The target is a bacterial carbonic anhydrase: MALRCDACLLTCEDFRLHARPDGRNIVGEFVRSLGVDCDVLTRAGAAQDLVRPRLGFDEAILRDMEVSVLWHGVKTIIILNHEDCGAYAHFGFASREIELEKHFADLAAAREVVKRCFAEVNVLLYFAELEQGTTDRYVVRAVNLSP

The starting binder is a nanobody, numbered sequentially: QVQLQESGGGLVQAGGSLRLSCAASGNIPRFFIMGWYRQAPGKERELVASIIGAGLIRYADSVKGRFTISRDNAKNTVYLQMNSLKPEDTAVYYCAAVVLESRGGGSSLPEFKDYWGQGTQVTVSS

Nothing here is measured: every structure and every effect on binding is a computed prediction.

Q: The binder's G55 shares a backbone hydrogen bond with target R116, its R58 forms salt bridges with target D58 and E59, and its S108 grazes target W71. After G55->S/R58->K/S108->G, is binding tighter or looser?

A: Much tighter, the prediction says, and these changes carry forward. S55 keeps the backbone bond and adds one from its hydroxyl to R116's backbone, K58 pairs with D58 alone, and G108 still grazes W71. Elsewhere, binder R30 gains a salt bridge to target E66. The new polar contacts may help, though no single change can take the credit.

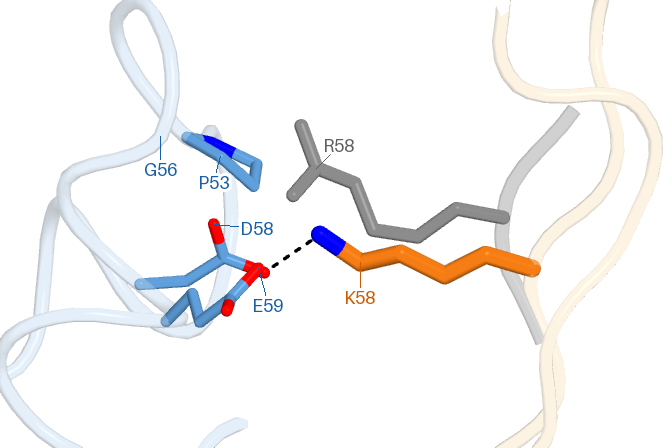
R58->K beside target P53, G56, D58 and E59, with the old side chain gray, the new one orange and target residues blue. Here and below, any dashes link polar atoms that lie close in one sampled model; the description keeps to bonds found in a majority of the models.

Q: Binder L56 rests against target V113, R116 and C117, and binder S102 against target W71. Might L56->Y/S102->P be expected to bind more poorly?

A: No, it is predicted to bind better and becomes the best design so far. Y56 keeps leucine's contacts, reaches target L62 and hydrogen-bonds to target D58, while P102 stays on W71. Tyrosine's ring and hydroxyl plausibly suit this greasy patch with its acidic edge, and proline may stiffen its loop.

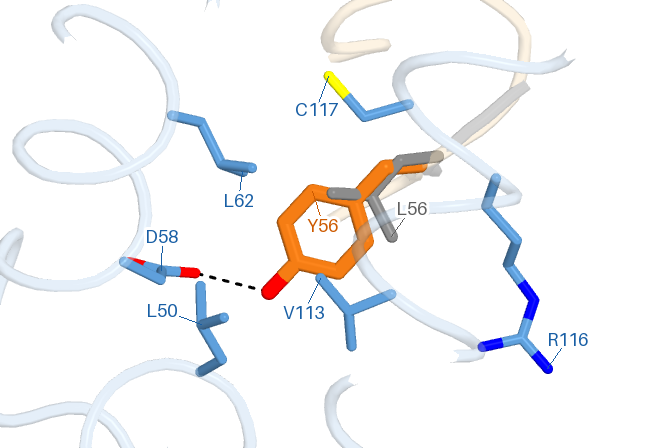
L56->Y among target L50, D58, L62, V113, R116 and C117.

Q: Binder A54 and S55 hydrogen-bond to the target backbone at C117 and R116, and binder K58 pairs with target D58. Is A54->E/S55->G/K58->R at least as good as the best design so far?

A: No, its predicted binding falls far short. No reliable bound arrangement emerges, but glycine gives up serine's hydroxyl, and glutamate may fit poorly where the backbones meet.

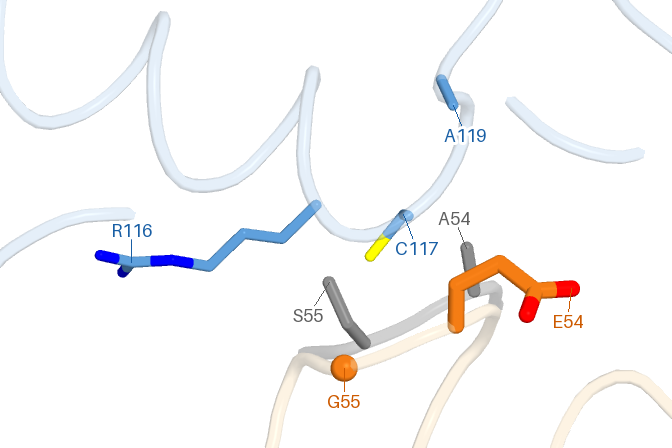
A54->E/S55->G near target R116, C117 and A119.

Q: Binder A54 bonds backbone to backbone with target C117, and binder P110 leans on target W71. True or false: A54->S/P110->V weakens binding.

A: True, and greatly, in the prediction. S54 adds a backbone bond to target R116 and V110 touches target V67 as well as W71, while binder Y56 stops packing against target D58. These contacts don't explain so large a drop.

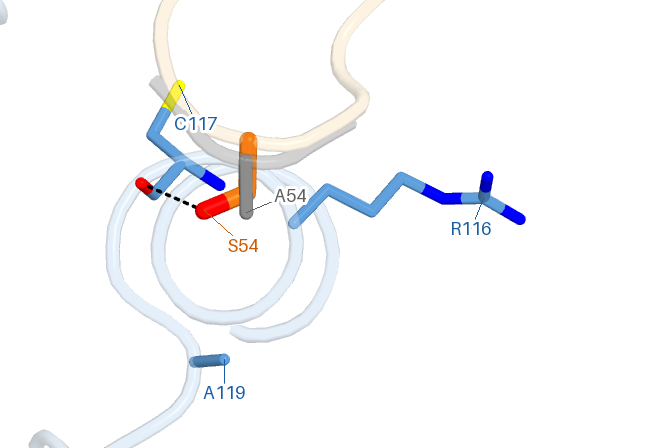
A54->S near target R116, C117 and A119.

Q: Binder R30 pairs with target E66, binder S55 bonds to target R116, and binder V98 skims target R63. Does R30->Y/S55->G/V98->A bind more or less tightly?

A: Far less tightly, as modelled. Y30 finds no lasting contact, G55 keeps only the backbone bond, and A98 still skims R63. Losing the charge pair and the hydroxyl probably outweighs a new salt bridge from binder D114 to R63.

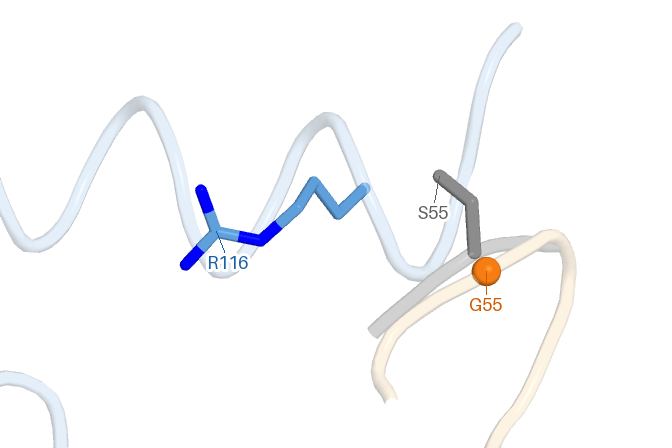
S55->G beside target R116.

Q: Binder F32 nestles among target L62, R63, E66, C117 and F118, binder I33 meets target E59, and binder D114 brushes R63. Should we expect poorer binding from F32->K/I33->T/D114->W?

A: Yes, much poorer binding is expected. Neither K32 nor T33 holds a stable contact, and W114 only brushes R63. Binder F31 moves onto part of the patch, but apparently cannot make up for two hydrophobic side chains turning polar.

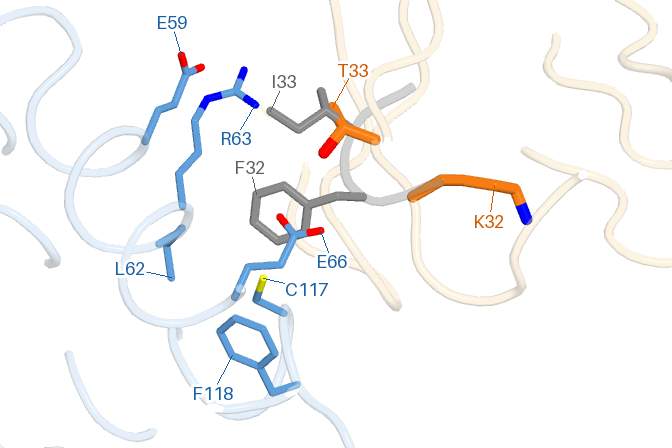
F32->K/I33->T facing target E59, L62, R63, E66, C117 and F118.

Q: Binder A54 and S55 hold the target backbone at C117 and R116, while binder L100 lies on target E66, V67 and L70. Does A54->L/S55->L/L100->V clear the bar set by the best design so far?

A: No, the prediction puts it far below, with no dependable placement on the target. The leucines may crowd the backbone pairing, and valine may be too short to cover the helix.

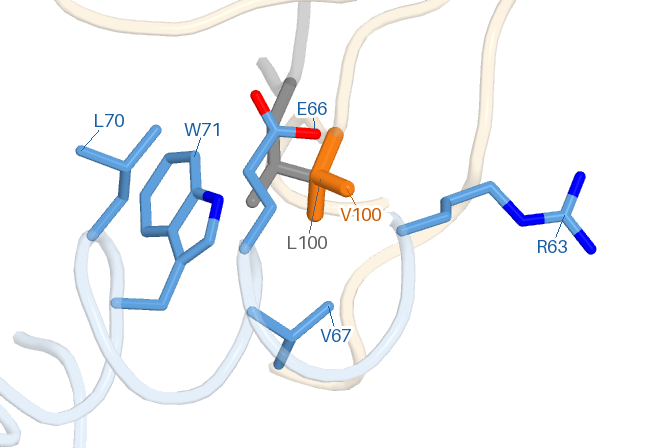
L100->V against target R63, E66, V67, L70 and W71.

Q: Binder S55 bonds to target R116, binder Y56 spans the patch between target D58 and C117, and binder L100 covers target E66, V67 and L70. True or false: with S55->V/Y56->L/L100->R, the binder no longer binds as well.

A: True, predicted binding is far weaker. The complex is too uncertain to read, but the changes remove hydrogen-bonding hydroxyls and put a charge by a largely hydrophobic patch, either of which could hurt.

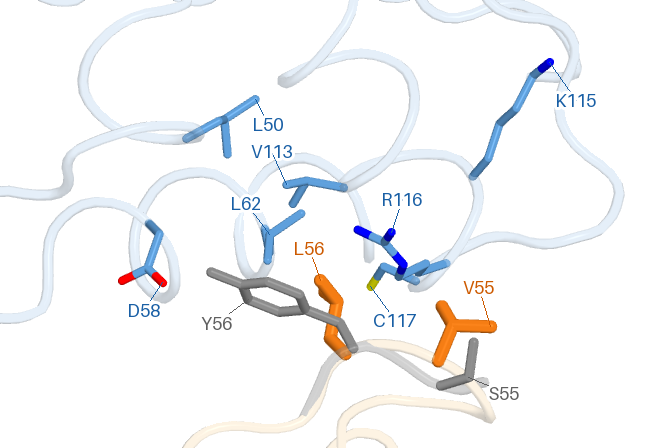
S55->V/Y56->L, overlaid on the earlier design's pose, near target D58, L62, V113, R116 and C117.

Q: Binder G53 grazes target C117, binder G108 has no regular partner, and binder F112 presses on target R63, E66 and V67. After G53->L/G108->A/F112->L, is the grip stronger or weaker?

A: Much weaker, by prediction, and the binder settles into no clear position. Position 53 may lack room for leucine, or the helix may need the broad ring of F112.

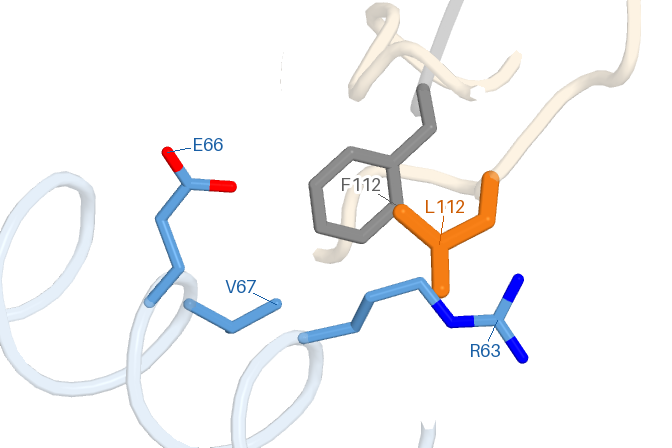
F112->L against target R63, E66 and V67.

Q: Binder F32 sits between the target's L62–E66 stretch and its C117 and F118, binder V98 skims target R63, and binder P110 meets target W71. Might F32->L/V98->T/P110->V bind more poorly?

A: Yes, far poorer binding is predicted, without a trustworthy structure to inspect. Leucine may underfill the ring's space. P110->V also appears in an earlier large drop, hinting that proline's rigidity matters.

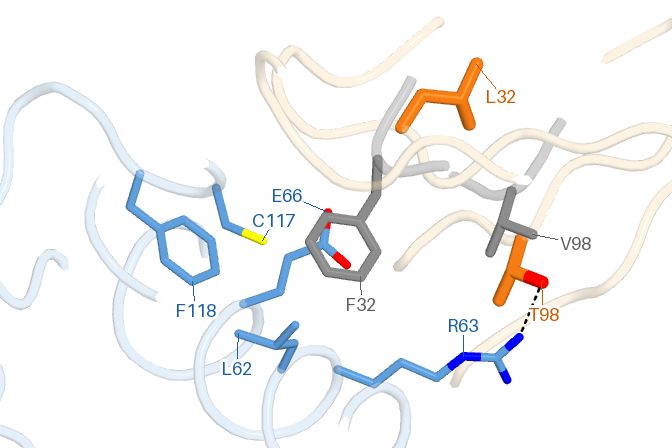
F32->L/V98->T near target L62, R63, E66, C117 and F118.

Q: Binder G53 lightly touches target C117, and binder L100 covers target E66, V67 and L70. Does G53->S/L100->G at least match the best design so far?

A: No, computed binding falls a long way short. S53 just brushes target R116 and C117, G100 only grazes target W71, and binder A54 loses its backbone bond to C117. Both lost hydrophobic packing and disturbed backbone pairing are plausible causes.

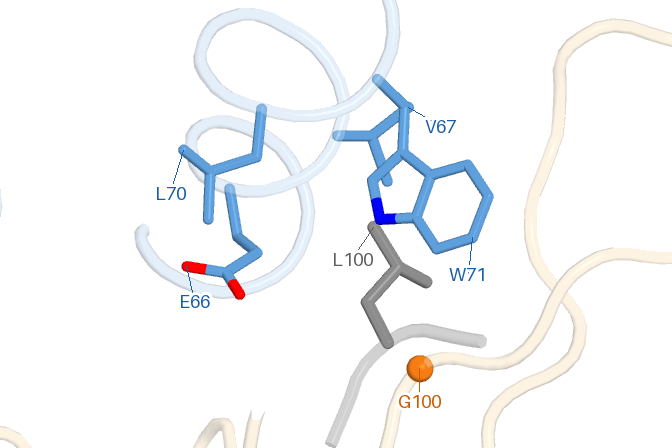
L100->G beside target E66, V67, L70 and W71.

Q: Binder R30 pairs with target E66, binder G53 skims target C117, and binder L100 lies on the target helix around V67. True or false: R30->K/G53->Q/L100->F binds less well.

A: True, by a wide predicted margin. No convincing complex forms in the model. Extra bulk at 53 or 100 might be responsible, as might lysine's shorter reach toward E66.

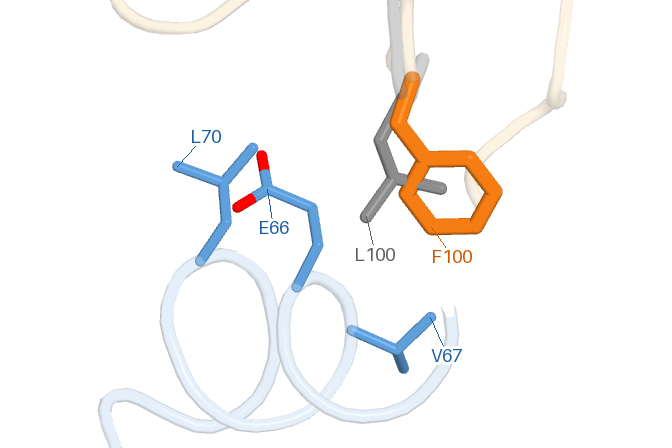
L100->F, overlaid on the earlier design's pose, with target E66, V67 and L70.

Q: Binder I28 has no consistent target contact, binder A54 bonds to the backbone of target C117, and binder V98 brushes target R63. After I28->V/A54->S/V98->T, is binding tighter or looser?

A: Tighter, in the prediction, making this the best design so far. All three positions keep the same relationship to the target, so contacts don't explain the gain. Serine is evidently tolerated at 54, which points toward P110->V as the trouble in A54->S/P110->V.

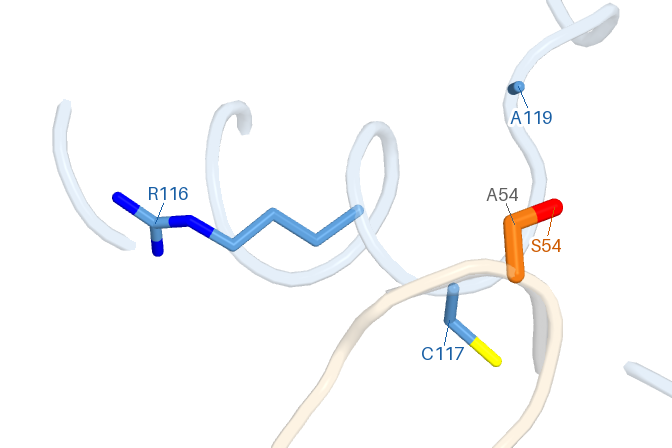
A54->S alongside target R116, C117 and A119.

Q: Binder P29 rests on target L70, binder R30 pairs with target E66, and binder I52 touches target E59 and L62. Would P29->L/R30->K/I52->F be expected to bind worse?

A: Yes, much worse binding is expected. L29 shifts to target W71, K30 trades the salt bridge for contact with L70, and F52 keeps only E59. Binder F32 also loses target L62 and R63, suggesting that the changes unseat their neighbors.

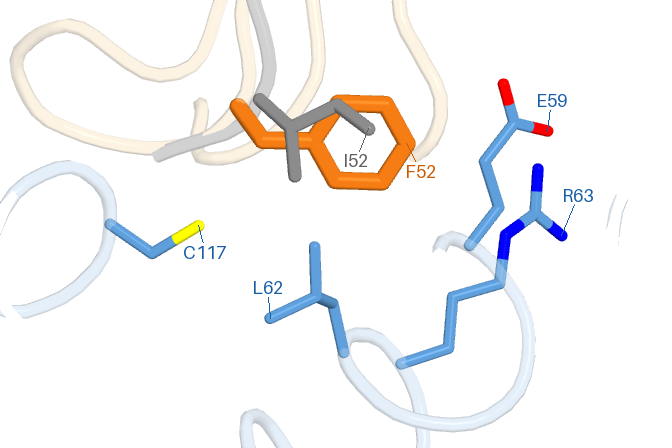
I52->F near target E59, L62, R63 and C117.

Q: Binder F32 and Y56 both touch target L62 and C117, among others, and binder L100 covers target E66, V67 and L70. Does F32->I/Y56->P/L100->W measure up to the best design so far?

A: No, it is predicted to bind far more weakly, and its position on the target is unresolved. Removing well-packed rings, constraining the backbone at 56 and enlarging 100 could each contribute.

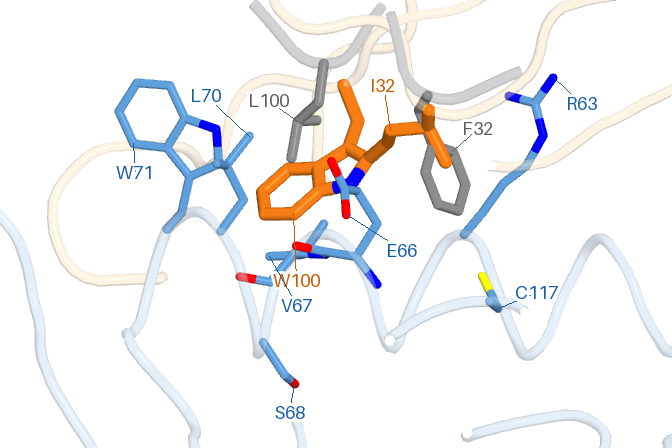
F32->I/L100->W, overlaid on the earlier design's pose, with target R63, E66, V67, L70, W71 and C117.

The best design overall carries I28->V/A54->S/G55->S/L56->Y/R58->K/V98->T/S102->P/S108->G. It has a confidently modelled interface and is predicted to bind far better than the start.

Its sequence is: QVQLQESGGGLVQAGGSLRLSCAASGNVPRFFIMGWYRQAPGKERELVASIIGSSYIKYADSVKGRFTISRDNAKNTVYLQMNSLKPEDTAVYYCAATVLEPRGGGSGLPEFKDYWGQGTQVTVSS

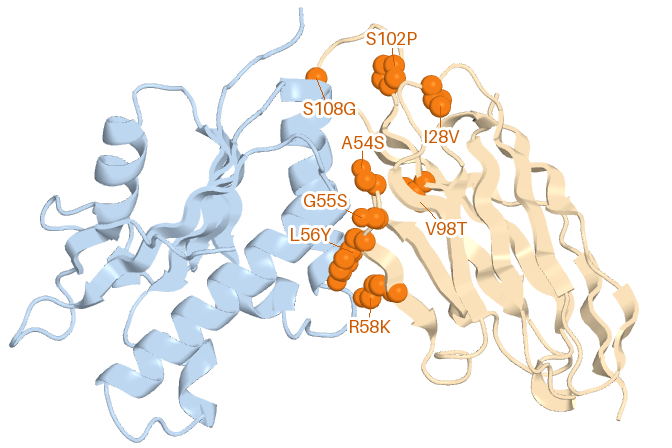
The final complex, with the target pale blue, the binder pale orange and side chains that differ from the start as orange spheres.

So what does this target want? Because the changes come in groups, each position's preference is an inference. Along the target helix from L62 to W71, the predictions favor hydrophobic cover from the binder: phenylalanines at 32 and 112, isoleucine at 52, leucine at 100, and prolines at 102 and 110 against W71.

Around that core, they favor well-placed polar groups. Binder R30 and K58 offer positive charges to target E66 and D58, and binder Y56 combines packing with a hydrogen bond to D58. Against the target backbone at R116 and C117, the binder does best with small residues: glycine at 53, alanine or serine at 54, and serine at 55.

The predictions argue against crowding binder positions 53 to 55, removing the interface's aromatic rings, or replacing binder R30, L100 or P110. At 100, every design with a smaller, larger or charged side chain is predicted to bind far worse.